# Substitutions in a minibinder against LppP

The target was the putative lipoprotein LppP of Mycobacterium tuberculosis, modelled with this sequence: CAWKPPTTRPSPPNTCKDSDGPTADTVRQAIAAVPIVVPGSKWVEITRGHTRNCRLHWVQIIPTIASQSTPQQLLFFDRNIPLGSPTRNPKPYITVLPAGDDTVTVQYQWQIGSDQECCPTGIGTVRFHIGSDGKLEALGSIPHQ

The starting design was a 63-residue minibinder: MRRFFEEFAKAKNLKVRFEDGKLFIEADGNTQQFNLEVLPEHVMFQLARQFGGSFEEIRRAFR

Predicted structure:
Amino acid sequence: CAWKPPTTRPSPPNTCKDSDGPTADTVRQAIAAVPIVVPGSKWVEITRGHTRNCRLHWVQIIPTIASQSTPQQLLFFDRNIPLGSPTRNPKPYITVLPAGDDTVTVQYQWQIGSDQECCPTGIGTVRFHIGSDGKLEALGSIPHQ
Amino acid sequence: MRRFFEEFAKAKNLKVRFEDGKLFIEADGNTQQFNLEVLPEHVMFQLARQFGGSFEEIRRAFR
Repeated sequence: CAWKPPTTRPSPPNTCKDSDGPTADTVRQAIAAVPIVVPGSKWVEITRGHTRNCRLHWVQIIPTIASQSTPQQLLFFDRNIPLGSPTRNPKPYITVLPAGDDTVTVQYQWQIGSDQECCPTGIGTVRFHIGSDGKLEALGSIPHQ
Repeated sequence: MRRFFEEFAKAKNLKVRFEDGKLFIEADGNTQQFNLEVLPEHVMFQLARQFGGSFEEIRRAFR
């Protein structure tokens, strides 16, 4: 077999240092603090990511018993400091779009009229960043509250 | 299951990696991480919402 060229090094989960994000214990405690909304279910992490400047991190959680319209929640972190959730109540159809340098863009969707569960036609976005007071701040209104 | 995610990534020209039951996607200088061990069908629905895709093909792949 011919010499194999070096492959690109496997990407770590982040383009940032591991110490820039929340620890497993911090995330676990933050998840445990979210009230259960689906009986017989638990919150579990399904996605996470961060801004390009490595400071604002998010973890997206979903019930272990889930439908396409199941309520979900986001948990934000300033590195290892919990910033809480962007909405008091969990919402369905949350999609985190690729982040900017220091902002996270969140797309919310909702069913309108006779929309089927697969295919909500309501859609809106809002950006989040860490405000000058060190707290999570929405840049604009959160859609469809 | 993994093959479906690989084909999706190739069709959407996404740089992906699989590790420890997780899918890592690099886009626009950022890395997102998805947990495939808990609810892989739901991960696929989220990817379809984020990058485009057919919900019907996803449902068939998980049956």

The site centred on the target strand running from Val44 to His50. The binder's third strand paired with it, making backbone hydrogen bonds from Gln33 and Asn35 to target Arg48 and Ile46, respectively. The binder's second helix lay across target Ile46, Gln60, Ile62, Gln68, Tyr93 and Thr95.

Structures and outcomes were computed rather than measured, with each effect judged by comparing predicted interfaces. Every round modified the current lead, meaning the best design up to that point.

## Round 1: F34Y

Binder Phe34, in the third strand, rested against target Thr47. Its substitution by tyrosine was strongly disfavored by the calculation. The variant could not be placed reliably on the target, leaving no contacts to explain the cost of the added hydroxyl.

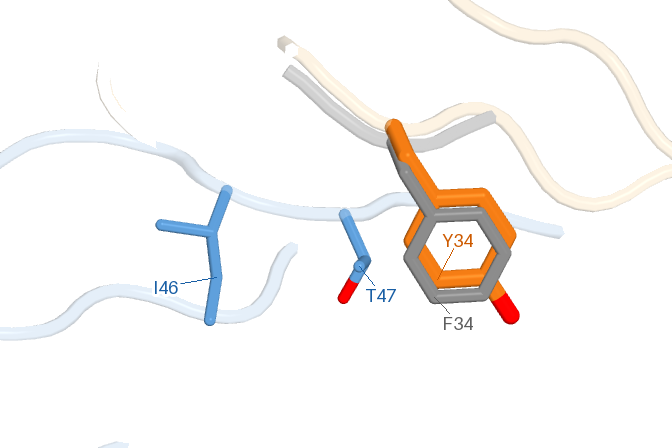
F34Y, with the old side chain in gray, the new one in orange, and target Ile46 and Thr47 in blue. The close-ups each come from a single predicted structure, whose polar contacts are dashed; only those that persist from model to model count as bonds in the text.

## Round 2: H42L

Leucine replaced binder His42, which lay against target Ile46 and Ile62 from the second helix. Computed binding hardly moved, and the starting design remained the current lead. Leucine only grazed target Ile46, Ile62, Ala66 and Ser67, suggesting that the histidine's closer packing was dispensable.

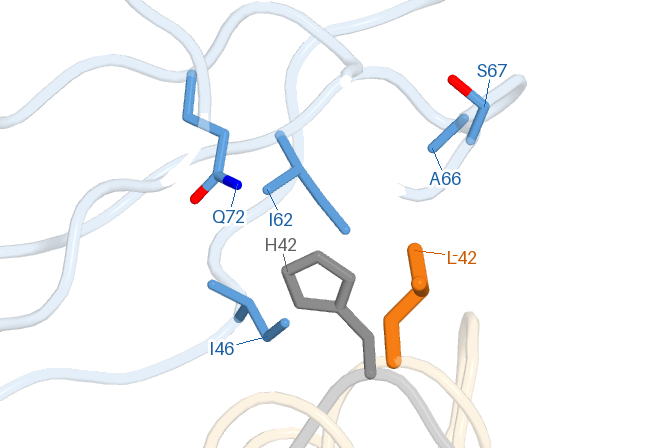
H42L beside target Ile46, Ile62, Ala66, Ser67 and Gln72.

## Round 3: L39E

Binder Leu39, a loop residue touching target Ile62, became glutamate. The modelled interaction probably weakened, and the substitution was dropped. Glutamate lay against target Ile62 and Ala66, nonpolar neighbours that may suit a charge poorly, while the second helix lost its packing against target Tyr93 and Thr95.

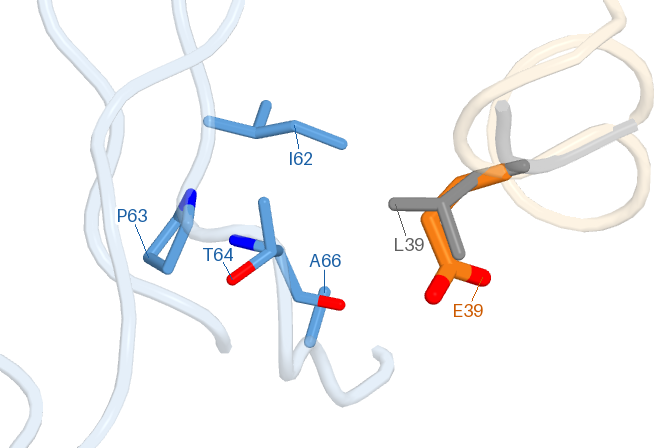
L39E with target Ile62, Pro63, Thr64 and Ala66.

## Round 4: I25V, H42N and A48V

Binder Ile25 in the second strand and Ala48 in the second helix became valines, and His42 became asparagine. Only the histidine had steadily touched the target, at Ile46 and Ile62. The combination gave a predicted gain and became the current lead.

Asn42 packed against target Ile62, neither valine made a lasting target contact, and binder Gln32 gained a hydrogen bond to target Thr47. A smaller polar residue at position 42 or altered packing within the binder might have helped, but no substitution could be credited alone.

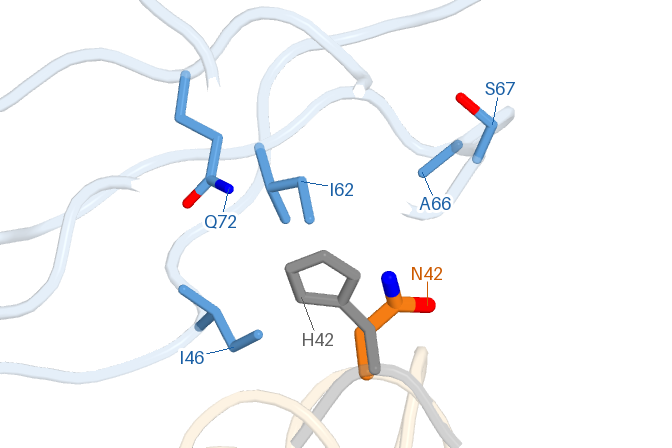
H42N among target Ile46, Ile62, Ala66, Ser67 and Gln72.

## Round 5: F34T, N42L and Q50Y

This round placed threonine at binder Phe34, leucine at Asn42 and tyrosine at Gln50. The old residues had touched target Thr47, Ile62 and Thr95, respectively, with the glutamine also hydrogen-bonding to the backbone of target Val96. Computed binding fell sharply, and the set was discarded.

Thr34 only brushed target Ile46 and Thr47, Leu42 met target Gln68, and Tyr50 lay against target Leu97 and Pro98. Reduced packing at position 34 and the missing glutamine hydrogen bond were plausible causes, though the effects could not be separated.

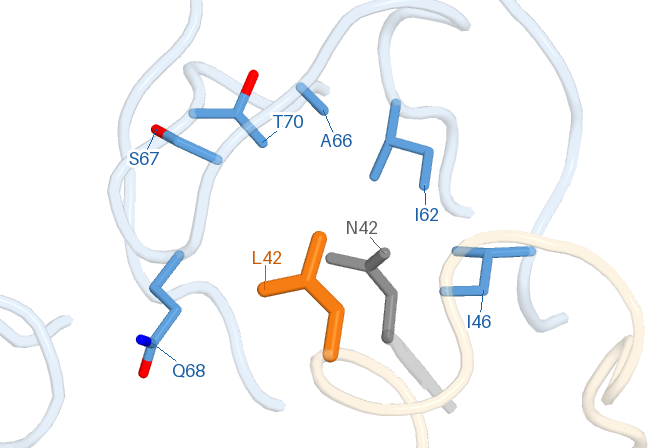
N42L with target Ile46, Ile62, Ala66, Ser67, Gln68 and Thr70.

## Round 6: R59K

Binder Arg59, in the third helix, had no persistent target contact and was changed to lysine. The calculation favored neither residue, so arginine stayed. Lysine was equally uninvolved, as might be expected when a like charge is substituted outside the interface.

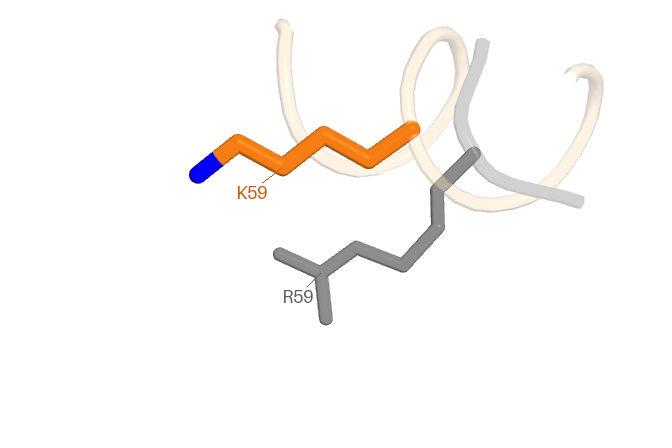
R59K, with no target residue near enough to be drawn.

## Round 7: Q33E

Glutamate replaced binder Gln33, which packed against target Arg48 and hydrogen-bonded through its backbone to target Thr47 and Arg48. Predicted binding was essentially unchanged, and the current lead stood. These contacts all survived, probably because the strand pairing relied on main-chain atoms. The new charge sat near target Glu45, where repulsion may have offset any attraction to target Arg48.

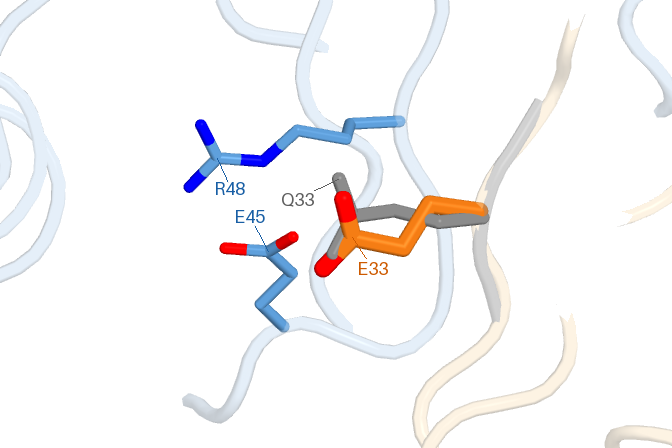
Q33E beside target Glu45 and Arg48.

## Round 8: F34Y

Binder Phe34, still against target Thr47, was again changed to tyrosine, now alongside the round 4 substitutions. This time the modelled interaction held about level, although tyrosine was not adopted. Its ring kept the contact with target Thr47, whose hydrogen bond with binder Gln32 gave way to one with binder Gln46. The contrast with round 1 suggested that tolerance of the hydroxyl depended on the rest of the binder.

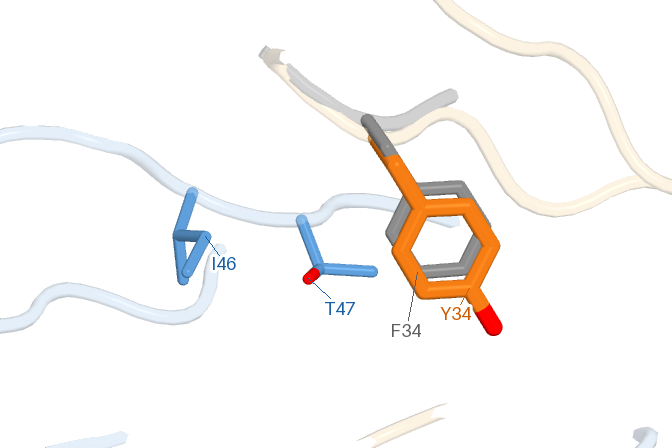
F34Y with target Ile46 and Thr47.

## Round 9: E26G

Binder Glu26, a second-strand residue in marginal contact with target Asn14, became glycine. No clear predicted gain or loss followed, and glutamate was retained. Glycine skimmed target Pro13, and the binder shifted, gaining contacts with that proline while losing hydrogen bonds to target Thr47 and Arg52. These changes may have cancelled out.

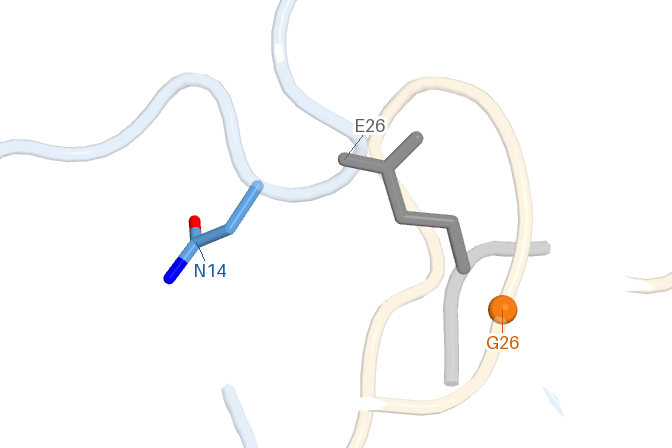
E26G near target Asn14.

## Round 10: Q32S, N42V and V43S

Serines replaced binder Gln32 and Val43, and valine replaced Asn42. Gln32 had hydrogen-bonded to target Thr47 and rested on target Trp58, while Asn42 and Val43 had touched target Ile62 and Ile46, respectively. The result was a large predicted loss, and none of the substitutions was kept. No dependable arrangement of the complex emerged. Disturbing the strand and helix together may have been responsible, but the individual contributions were unknown.

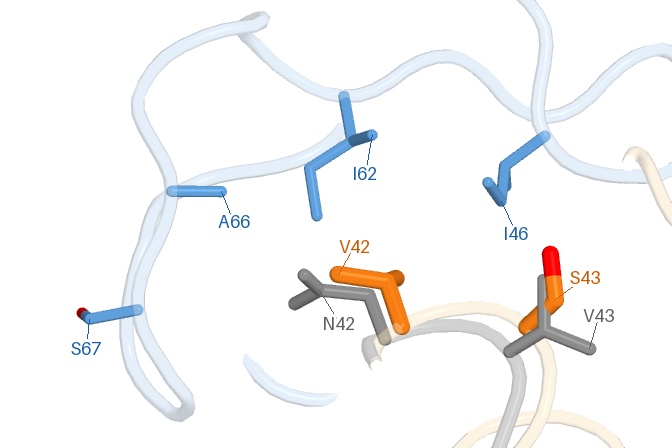
N42V and V43S with target Ile46, Ile62, Ala66 and Ser67.

## Round 11: F34N

Asparagine took the place of binder Phe34, the ring lying on target Thr47. Computed binding went down, so phenylalanine stayed. Asn34 hydrogen-bonded to target Thr47, but binder Gln32 and Gln33 lost their bonds to that residue. A small polar side chain apparently could not make up for the ring's packing.

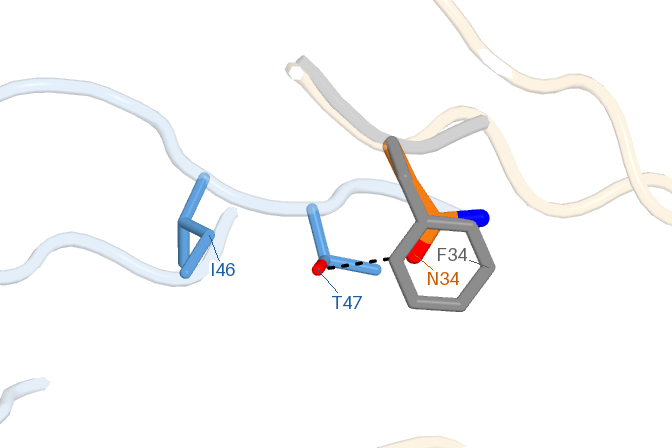
F34N beside target Ile46 and Thr47.

## Round 12: Q32I

Binder Gln32, which hydrogen-bonded to target Thr47 and packed against target Trp58, became isoleucine. The calculation disfavored this substitution, and it was set aside. Isoleucine made only glancing contact with target Thr47, Arg48 and Trp58. Being branched and nonpolar, it probably lacked both the reach and the hydrogen bonding that suited glutamine here.

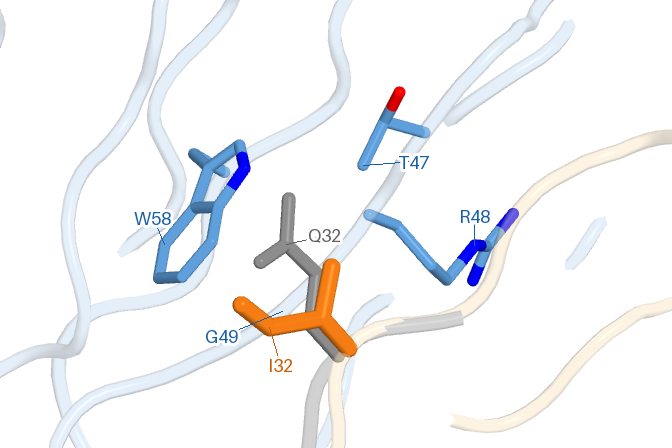
Q32I with target Thr47, Arg48, Gly49 and Trp58.

## Round 13: K15L

Leucine replaced binder Lys15, a first-strand residue without a steady partner on the target. The modelled interaction stayed much the same, and the current lead was unchanged. Leucine found no partner either, which likely explained why removing the charge mattered little.

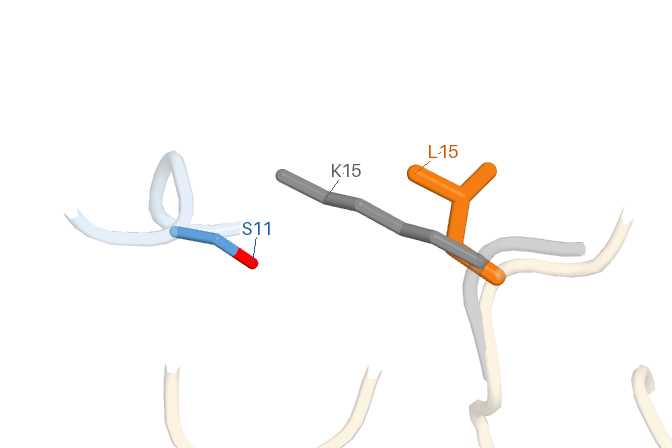
K15L near target Ser11.

## Round 14: N30V

Binder Asn30, in the third strand, touched target Ala99 and was changed to valine. Computed binding went up, making this variant the current lead. Val30 kept that contact and also packed against target His50 and Arg52. Valine's preference for strands and its compact nonpolar surface may both have improved the fit.

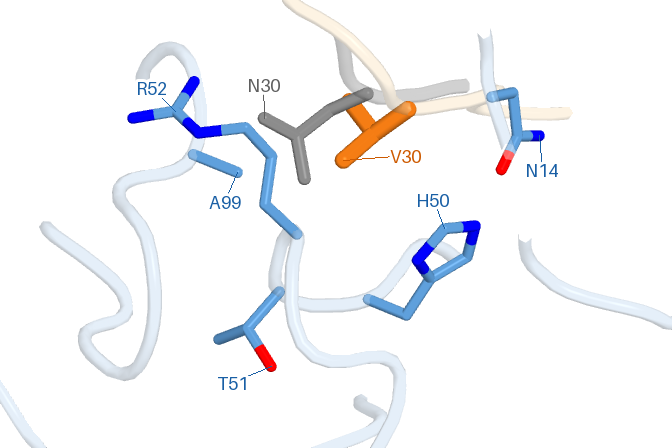
N30V among target Asn14, His50, Thr51, Arg52 and Ala99.

## Round 15: F34K

Lysine was substituted for binder Phe34, which rested on target Thr47. The modelled interaction weakened, and the variant was dropped. Lysine still packed against target Thr47, but binder Gln32 and Gln33 lost their hydrogen bonds to it, and binder Gln46 lost its bond to target Gln60. As with asparagine, this suggested that the ring offered a fit that a nonaromatic, polar side chain could not reproduce.

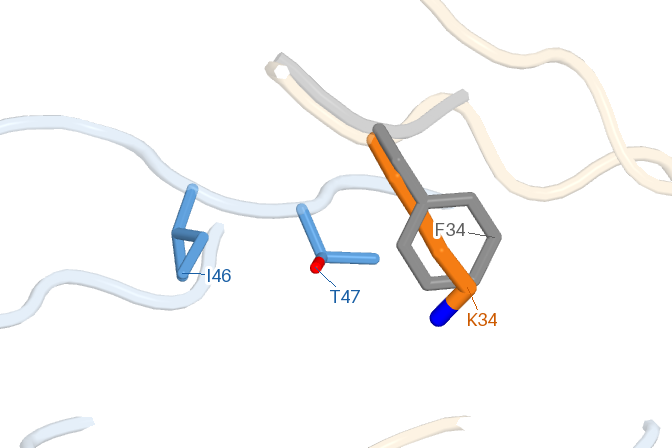
F34K with target Ile46 and Thr47.

## Round 16: T31Y

Binder Thr31, which hydrogen-bonded from the third strand to target Asn14, became tyrosine. The calculation was indifferent to the change, and threonine remained. Tyr31 spread across target Asn14, His50, Thr51 and Arg52 and formed a backbone hydrogen bond with the histidine. However, binder Val30 lost its packing against target His50 and Arg52, so the two positions may have competed for the same surface.

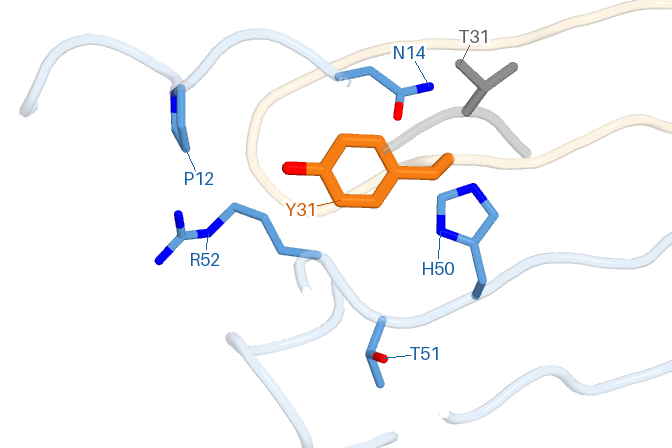
T31Y beside target Pro12, Asn14, His50, Thr51 and Arg52.

## Round 17: N35V, V38K and F45L

Binder Asn35 became valine, loop residue Val38 became lysine, and Phe45 in the second helix became leucine. Asn35 had paired with target Ile46 and hydrogen-bonded to the backbone of target Glu45, while the other two had touched target Val44 and Gln68, respectively. Computed binding was little altered, and the set was not carried forward.

Val35 kept the backbone pairing and packed against target Glu45 and Ile46, and binder Lys38 and Leu45 retained their predecessors' partners. This continuity may have explained the result, although opposing effects could not be excluded.

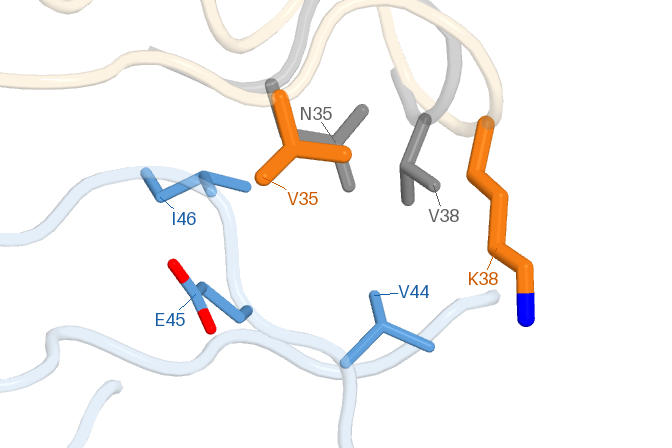
N35V and V38K with target Val44, Glu45 and Ile46.

## Round 18: F45Y

Tyrosine replaced binder Phe45, which lay against target Gln68. A slight predicted gain made this the current lead. Tyr45 packed against the same residue with no new hydrogen bond, so the contacts did not explain the difference.

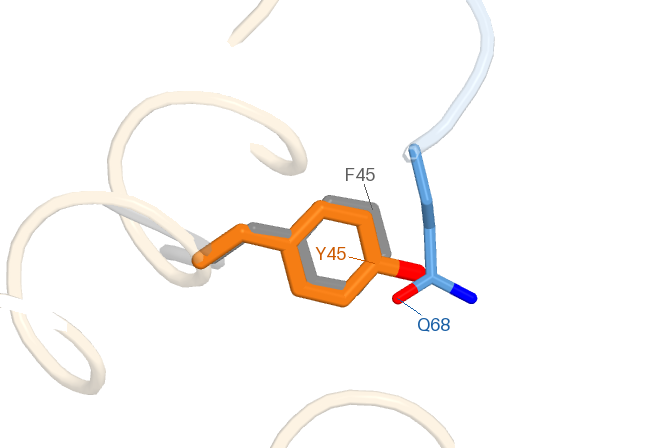
F45Y beside target Gln68.

## The resulting design

The best design carried I25V, N30V, H42N, F45Y and A48V: MRRFFEEFAKAKNLKVRFEDGKLFVEADGVTQQFNLEVLPENVMYQLVRQFGGSFEEIRRAFR

Its modelled interaction was far stronger than that of the starting design, and its interface was predicted with confidence.

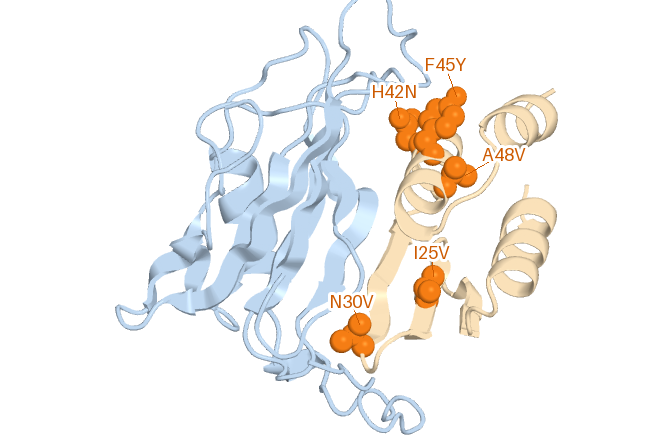
The whole final complex, with the target in pale blue, the binder in pale orange, and side chains that differ from the start as orange spheres.

## What LppP wants from a binder

The predictions favored a binder strand paired with target Ile46 and Arg48 through the backbone of binder positions 35 and 33. Along that strand, they preferred a compact nonpolar valine at 30 against target His50, Arg52 and Ala99, a long polar glutamine at 32 reaching target Thr47 and Trp58, and an aromatic ring at 34 over target Thr47. Phenylalanine was the safer ring, since tyrosine was tolerated in one background and very costly in another.

In the second helix, the favored design placed Asn42 against target Ile62, Val43 against target Ile46, and the slightly preferred Tyr45 against target Gln68. Binder Gln46, Arg49 and Gln50 supplied hydrogen bonds, mostly to the target backbone. The evidence for individual helix residues was thinner, and Asn42 was favored only together with Val25 and Val48.

The predictions argued against asparagine or lysine at binder position 34, isoleucine at 32, probably a negative charge at 39, and both combinations that shrank residue 32 or 34 while altering the helix contacts. Extra bulk at 31 and substitutions at the peripheral positions 15, 26 and 59 brought no clear computed benefit.